The target is a DUF6455 domain-containing protein from Alphaproteobacteria.

Target sequence: MSFLDYLISVDARTALMGRMMQKLGVDRQLKTIPDHEAVTSRAVDRCRSCGHQDECAVWLDENEQPNDPPDYCRNRDLIARLQHAAGLR

Starting nanobody (VHH), numbered sequentially along the chain: DVQLVESGGGLVQPGGSLRLSCVASGFTFSKHDMGWVRQAPGKGLEWVSEIYTDGDTAYADSVKGRFAISRDNAKNTLYLQMNRLKPEDTAVYYCARGEELYYGLGYAGQGTQVTVSS

This is the structural model for those sequences.
């Protein structure tokens, strides 16, 4: 993998996490919690190690206003707790 | 109805080893990501390690290479092998399901005390 291909891959995974959090209404809530830097770092790491990137991208395109992330999302539990804290659930 | 019971803590000298266990009941263990958090005296919770349902693992930088998380789905048990223990590893260690691992969200286990002292 070239250096340029690596950067595009990293950006795409970060974009997928951002889209997921935004679609589920928690992107701003994540920034408001105590120790949000550590929590965000873990959330990014879960996404970067996830083997479902292609499936996730398709799911995001096909689901306009989802209430829940897909079952394979390693951030599903974090998202559910953030939704609860934000009053969305 | 959900129960997580930690054990295996104790007093050890620096450089020593301990193996923590967490026996689970009241839910389908194999369907949940699991992990360990710890709390040193007078401090907040610190995420330590996570094992996913597919068996992949993750570790905090402070414990990488020294700690090993594993699970036995047939026994509904989560493990943490702790090697080369340091005084800064002194804490109460809690196991948790994925929805309970997040900072500031709380959880109900009693934990197991690990004390690393000369």
């Amino acid at each position: 993998m070239s250096f340029l291909d690596y950067l595009i891959s990293v950006d795409a995974r970060t974009a997928l996490m951002g889209r997921m959090m935004q679609k589920l209404g928690v992107d701003r809530q994540l920034k408001t919690i105590p120790d949000h830097e550590a929590v965000t770092s873990r959330a990014v790491d879960r996404c970067r190690s996830c083997g479902h990137q292609d499936e996730c991208a398709v799911w995001l395109d096909e689901n306009e206003q989802p209430n829940d992330p897909p079952d394979y999302c390693r951030n599903r539990d974090l998202i559910a707790r953030l939704q609860h804290a934000a009053g969305l659930r | 109805d959900v129960q997580l019971v930690e054990s295996g803590g104790g007093l050890v000298q620096p450089g020593g080893s301990l193996r923590l266990s967490c026996v689970a009941s009241g839910f389908t263990f194999s369907k949940h990501d699991m992990g360990w958090v710890r709390q040193a005296p007078g401090k907040g919770l610190e995420w330590v390690s996570e094992i996913y349902t597919d068996g992949d693992t993750a570790y905090a930088d402070s414990v990488k290479g020294r700690f090993a998380i594993s699970r036995d789905n047939a026994k509904n048990t989560l493990y943490l092998q702790m090697n080369r223990l340091k005084p800064e590893d002194t804490a109460v260690y809690y196991c948790a399901r994925g929805e309970e691992l997040y900072y500031g969200l709380g959880y109900a286990g009693q934990g197991t005390q690990v004390t690393v002292s000369s």

All structures and binding outcomes here are computed predictions, not measurements.

## Design 1: Tyr52 to Phe

For binding to the target, swapping the binder's Tyr52 to Phe is predicted to be detrimental. Tyr52 hydrogen-bonds to target Arg42 and rests against target Arg74. Phe keeps the Arg74 contact and also meets target Arg46, but lacks the hydroxyl for the hydrogen bond, which probably explains the loss. The starting nanobody remains the current lead.

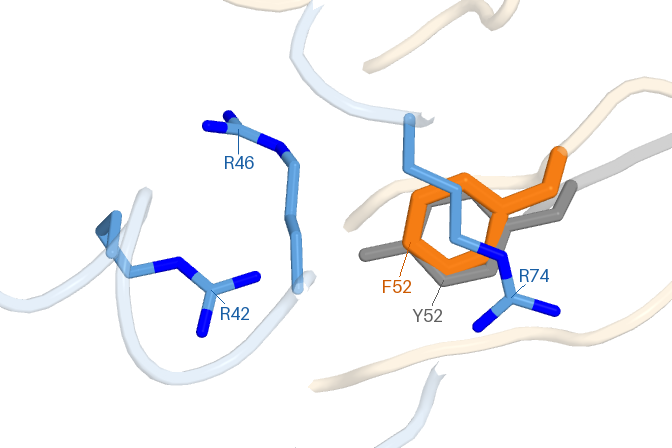
Tyr52 to Phe, with the old side chain in gray, the new one in orange, and target Arg42, Arg46 and Arg74 in blue. Only one of the repeated predictions is pictured each time, with dashes for its possible hydrogen bonds; some don't hold up in repeat predictions, and the text doesn't count them.

## Design 2: Gly98 to Arg

Gly98 to Arg is computed to be unfavorable against this target. Gly98, at the start of the binder's third binding loop, only grazes target Asp77. Arg might seem a natural partner for that acid, but the variant cannot be placed reliably, so contacts do not explain the result.

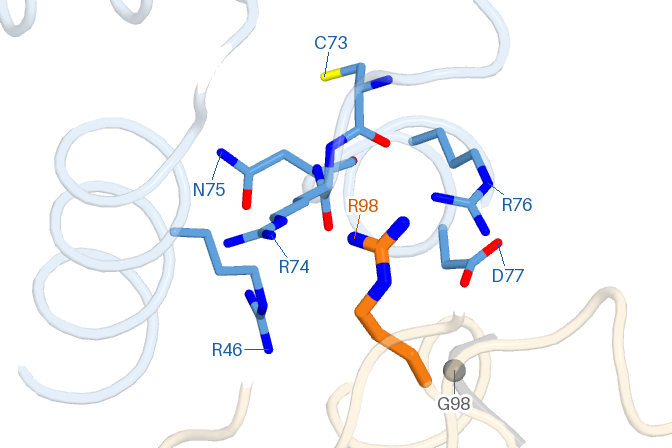
Gly98 to Arg, overlaid on the earlier pose near target Arg46, Arg74, Arg76 and Asp77.

## Design 3: Glu99 to Asp

Applied to the current lead, Glu99 to Asp favors predicted binding. Glu99 holds its negative charge close to that of target Asp77. Asp, one carbon shorter, still touches Asp77 without that close approach of charges, and gains a backbone hydrogen bond to target Arg81. Both changes plausibly help, and the swap is carried forward.

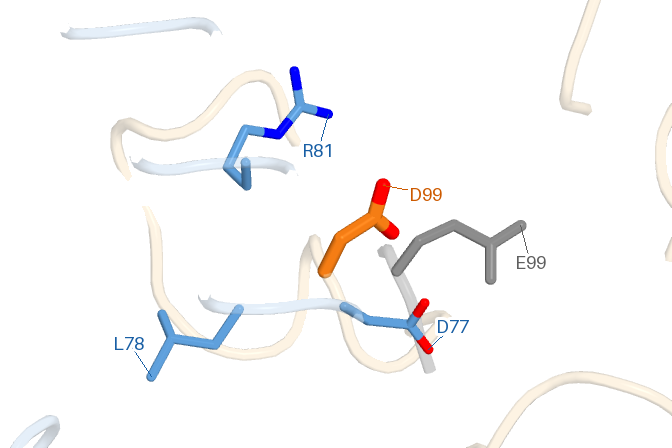
Glu99 to Asp beside target Asp77, Leu78 and Arg81.

## Design 4: Asp54 to Tyr

After Asp54 to Tyr, the binder is expected to show a large loss in affinity relative to the current lead. Asp54, in the second binding loop, forms a salt bridge with target Arg74. Tyr lies against target His52 and Tyr72 instead, and binder Asp33 gains a backbone hydrogen bond to target Asp77. These additions apparently cannot replace the charge pair.

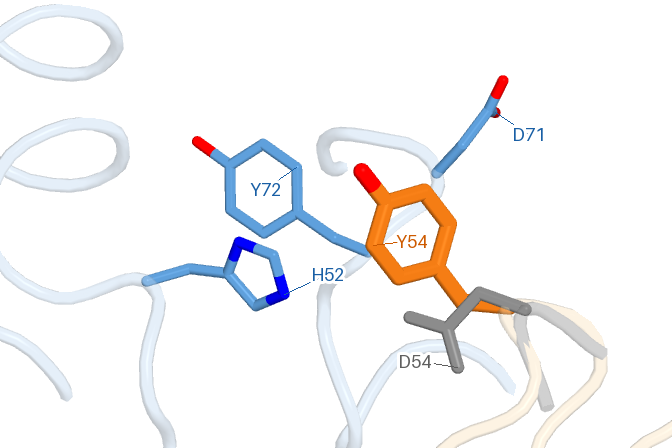
Asp54 to Tyr near target His52, Asp71 and Tyr72, with the old binder overlaid on the new pose.

## Design 5: Asp56 to Asn

With Asp56 to Asn, this binder is predicted to hold the target far more loosely. Asp56 also forms a salt bridge with target Arg74, which Asn hardly reaches, and binder Leu105 loses contact with target Arg81. Since Asn is about the size of Asp, the missing charge is the likely cause.

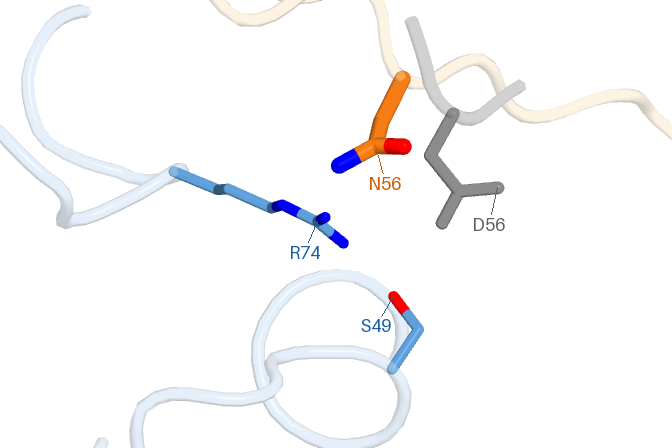
Asp56 to Asn beside target Ser49 and Arg74.

## Design 6: Tyr52 to Asp

For modelled binding, Tyr52 to Asp is highly detrimental. In the current lead, Tyr52 hydrogen-bonds to target Arg42 and lies against target Arg46 and Arg74. The Asp variant has no dependable bound structure. Even among arginines, a short acid seems a poor substitute for the ring's reach and surface.

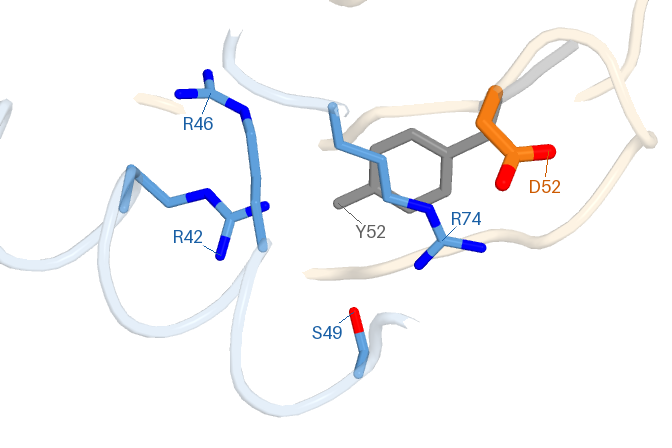
Tyr52 to Asp, overlaid on the earlier pose among target Arg42, Arg46 and Arg74.

## Design 7: Glu50 to Ala and Asp56 to Phe

Together, Glu50 to Ala and Asp56 to Phe are predicted to be strongly unfavorable. Glu50 forms salt bridges with target Arg42 and Arg46, as Asp56 does with target Arg74. Neither nonpolar replacement can pair with a charge, and no clear binding arrangement emerges. The cost cannot be divided between the swaps.

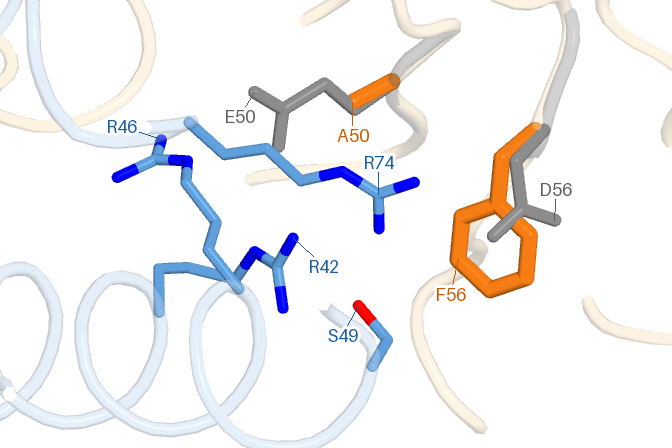
Glu50 to Ala and Asp56 to Phe, overlaid on the earlier pose by target Arg42, Arg46 and Arg74.

## Design 8: Asp33 to Trp

Applied to the current lead, Asp33 to Trp strongly disfavors computed binding. Asp33, in the first binding loop, makes a salt bridge with target Arg76. With Trp, the binder's placement is uncertain. Lost charge, added bulk or both could be responsible.

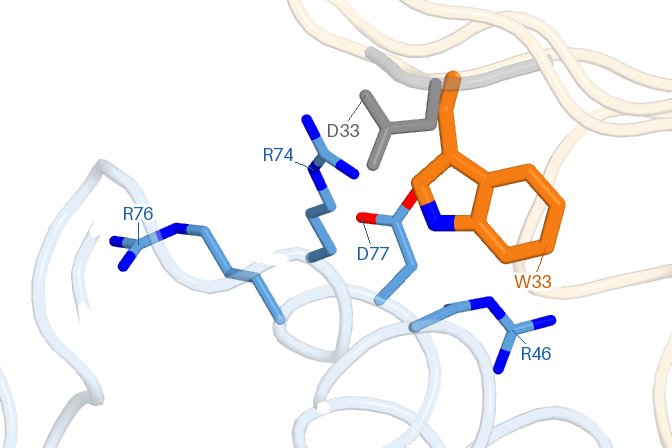
Asp33 to Trp with target Arg46, Arg74, Arg76 and Asp77.

## Design 9: Ala58 to Leu

After Ala58 to Leu, the binder is expected to lose affinity relative to the current lead. Ala58, just past the second loop, brushes target Arg42. Leu reaches target Asp45, but binder Tyr52 loses its hydrogen bond to Arg42. A nonpolar contact with an acid appears a poor trade for that bond.

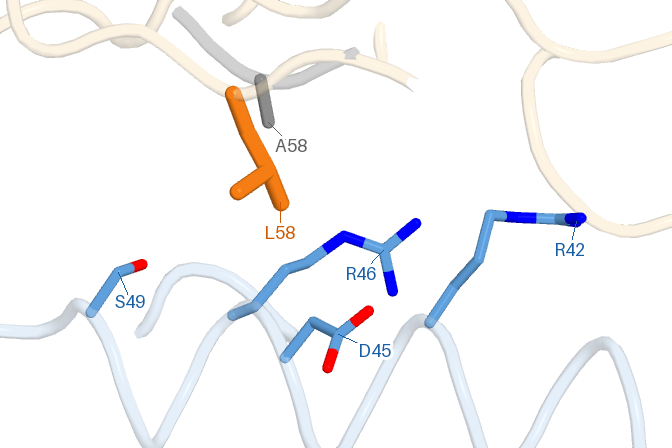
Ala58 to Leu with target Arg42, Asp45, Arg46 and Ser49.

## Design 10: Glu100 to Leu and Tyr103 to Leu

With Glu100 to Leu and Tyr103 to Leu, this binder is predicted to hold the target more tightly. Neither third-loop position makes much contact. Before, Glu100 grazes target Arg81 and Tyr103 grazes target Asp35. Afterward, both leucines skim Arg81, and Leu100 also skims target Arg46.

The binder shifts on the target, however. Its Asp99 leaves target Asp77, forms a salt bridge with Arg46 and settles against target Leu78. Binder Arg97 gains a backbone hydrogen bond to Arg81, while binder Leu105 loses its contact there. The benefit probably comes from this rearrangement, and neither swap can be credited alone. Both join Asp99 in the current lead.

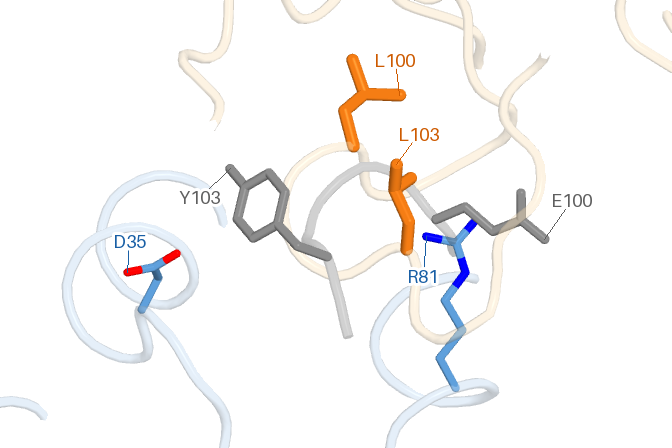
Glu100 to Leu and Tyr103 to Leu with target Asp35 and Arg81.

## Design 11: Asp33 to Trp

For binding in this new background, Asp33 to Trp is predicted to be highly detrimental. The salt bridge from Asp33 to target Arg76 survives the shift, and the Trp variant again lacks a reliable placement. The repeat suggests that a small acid suits this site in either arrangement.

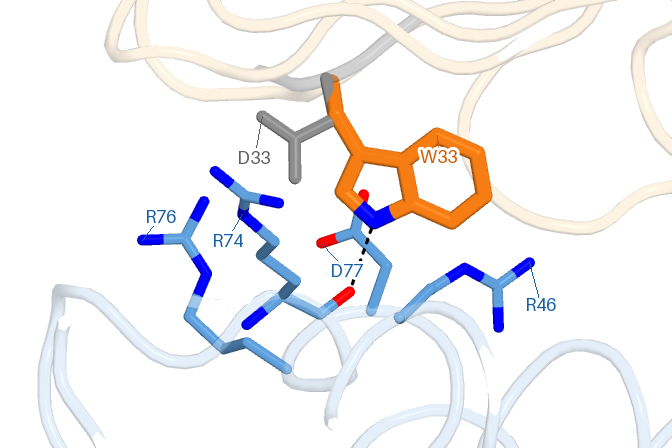
Asp33 to Trp beside target Arg46, Arg74, Arg76 and Asp77.

## Design 12: Tyr52 to Asn

Tyr52 to Asn is computed to be strongly unfavorable. Tyr52 still bonds to target Arg42 and leans on target Arg74, whereas Asn yields no trustworthy complex. Phe costs less than Asp or Asn, although in a different background, suggesting that the ring matters as well as the hydroxyl.

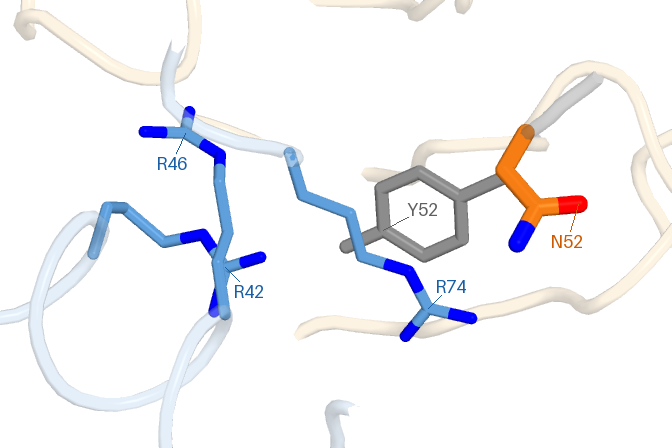
Tyr52 to Asn, overlaid on the earlier pose among target Arg42, Arg46 and Arg74.

## Design 13: Asp56 to Glu and Gly98 to Tyr

Applied to the current lead, Asp56 to Glu with Gly98 to Tyr strongly disfavors predicted binding. Asp56 pairs with target Arg74, and Gly98 lightly touches target Asp77 and Arg81. Glu keeps the charge but extends it, while Tyr adds a large ring. The new contacts are uncertain, and either swap could be responsible.

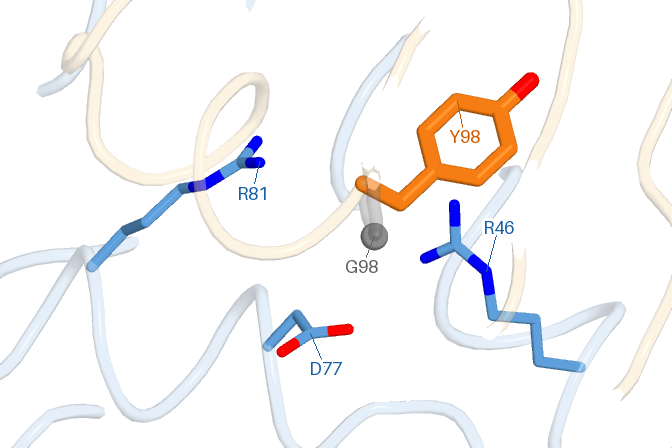
Gly98 to Tyr, overlaid on the earlier pose near target Arg46, Asp77 and Arg81.

## Design 14: Gly98 to Asp

After Gly98 to Asp, the binder shows a loss in modelled affinity relative to the current lead. Where Gly makes little contact, Asp presses a like charge against target Asp77. Binder Tyr52 gains contact with target Arg46, but binder Asp99 and Tyr102 lose their backbone hydrogen bonds to target Arg81, and Tyr102 leaves target Leu78. Repulsion and a disturbed loop may both contribute.

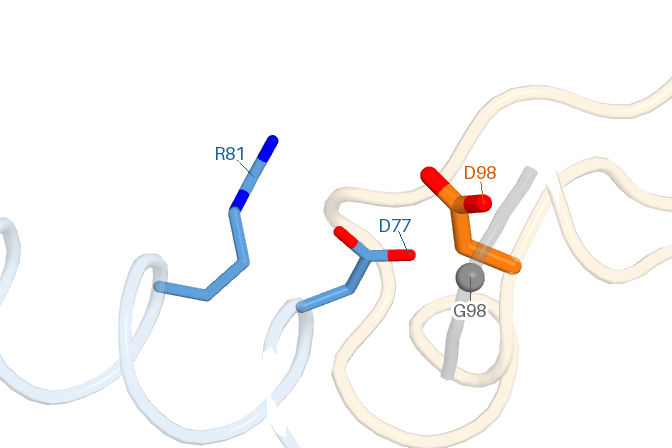
Gly98 to Asp beside target Asp77 and Arg81.

## Design 15: Ala58 to Trp

With Ala58 to Trp, this binder is predicted to hold the target far more loosely. Ala58 only just meets target Arg42, and the Trp variant cannot be positioned with confidence. Taken with the milder loss for Leu, this suggests limited room here.

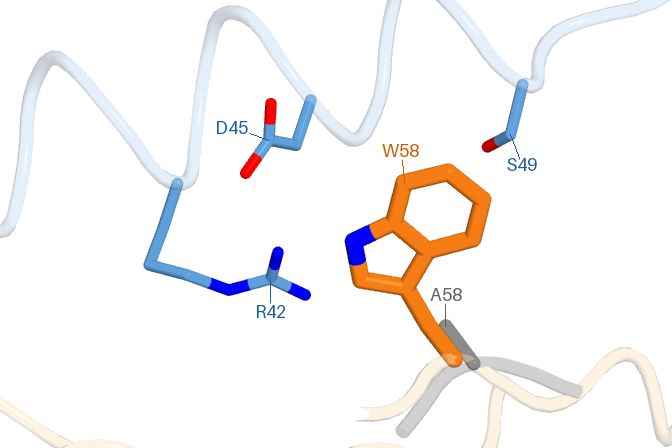
Ala58 to Trp with target Arg42, Asp45 and Ser49.

## Design 16: Asp99 to Arg and Leu103 to Gln

For computed binding, Asp99 to Arg with Leu103 to Gln is highly detrimental. Asp99 engages target Arg46, Leu78 and Arg81, while Leu103 merely brushes Arg81. No convincing complex results. Reversing the charge that pairs with Arg46 is a plausible cause, but this design does not isolate it.

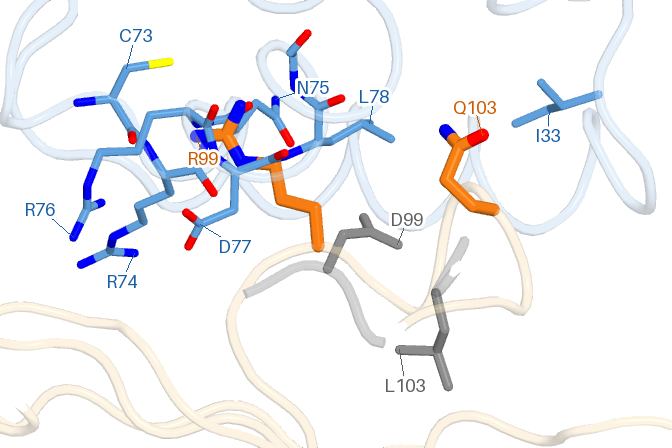
Asp99 to Arg and Leu103 to Gln, overlaid on the earlier pose with target Ile33 and Cys73 through Ile79.

## Design 17: Asp99 to Thr

Asp99 to Thr is predicted to be unfavorable against this target. Thr trades the salt bridge with target Arg46 for a backbone hydrogen bond, and gives up the contacts with target Leu78 and Arg81. Binder Leu100 and Leu105 now touch those two residues, respectively, but binder Arg97 loses its bond to Arg81, and binder Tyr102 leaves target Ile33 and Val39. The acid seems to help position the whole loop.

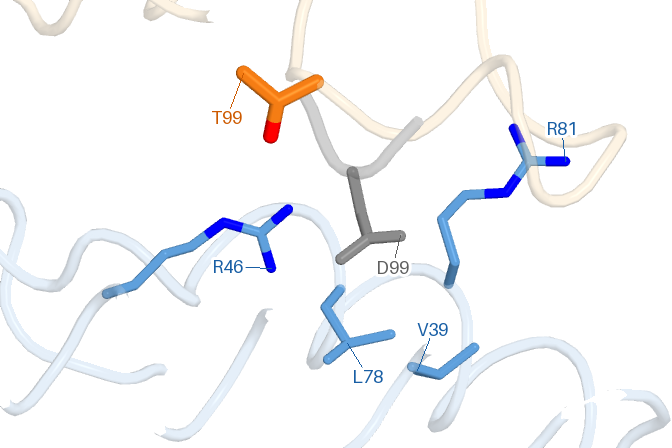
Asp99 to Thr with target Val39, Arg46, Leu78 and Arg81.

## Design 18: Gly98 to Lys

Applied to the current lead, Gly98 to Lys strongly disfavors modelled binding. Gly98 sits lightly against target Asp77 and Arg81, and the contacts of Lys cannot be established. Since both positive and negative replacements fare worse, the loop may depend on glycine's small size or backbone freedom.

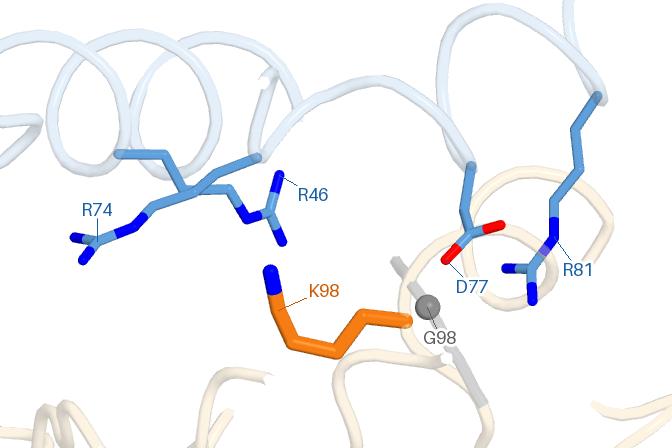
Gly98 to Lys, overlaid on the earlier pose near target Arg46, Arg74, Asp77 and Arg81.

## Design 19: Tyr102 to Asp

After Tyr102 to Asp, the binder is expected to show a large loss in affinity relative to the current lead. Tyr102 nestles among target Ile33, Val39, Leu78, Arg81 and Leu82, with a backbone hydrogen bond to Arg81. Asp keeps only Val39 and forms a salt bridge with target Arg46.

Meanwhile, binder Asp99 loses Arg46 and Leu78 and returns to target Asp77, whose charge is now also near binder Asp33. Binder Leu103 gains contact with Val39, but binder Arg97 loses its bond to Arg81. The design appears to sacrifice hydrophobic packing while merely exchanging one salt bridge for another.

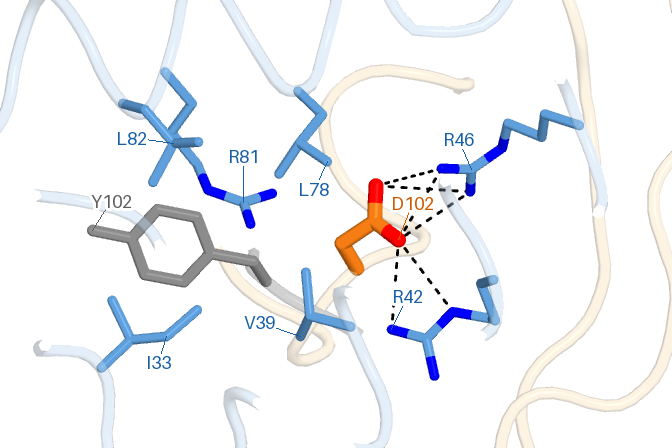
Tyr102 to Asp among target Ile33, Val39, Arg46, Leu78, Arg81 and Leu82.

## What the target wants from a binder

The best overall is design 10, which carries Glu99 to Asp, Glu100 to Leu and Tyr103 to Leu. It is predicted to bind far better than the starting nanobody, with moderate confidence in the modelled interface.

Final sequence: DVQLVESGGGLVQPGGSLRLSCVASGFTFSKHDMGWVRQAPGKGLEWVSEIYTDGDTAYADSVKGRFAISRDNAKNTLYLQMNRLKPEDTAVYYCARGDLLYLGLGYAGQGTQVTVSS

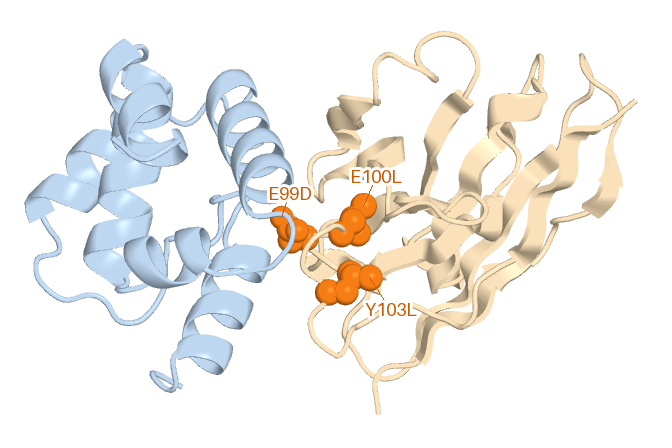
The final complex, with the target in pale blue, the binder in pale orange and the changed side chains as orange spheres.

The predictions favor acids placed to meet the target's arginines: binder Asp33 with Arg76, Glu50 with Arg42 and Arg46, Asp54 and Asp56 with Arg74, and Asp99 with Arg46. They also favor aromatic rings at two binder positions. Tyr52 offers both packing and a hydroxyl among the arginines, and Tyr102 covers the target's hydrophobic patch of Ile33, Val39, Leu78 and Leu82. Binder Leu101 extends that packing to target Ala38 and Val39, while binder Lys31 and Arg97 make backbone hydrogen bonds to target Arg76 and Arg81, respectively, though these three positions are untested.

Around this core, the predictions favor keeping the binder's Ala58 and Gly98 small, and taking Leu100 and Leu103 as a pair. They argue against removing paired acids, bringing negative charge close to target Asp77, or replacing either key tyrosine with a short polar side chain, even an acidic one.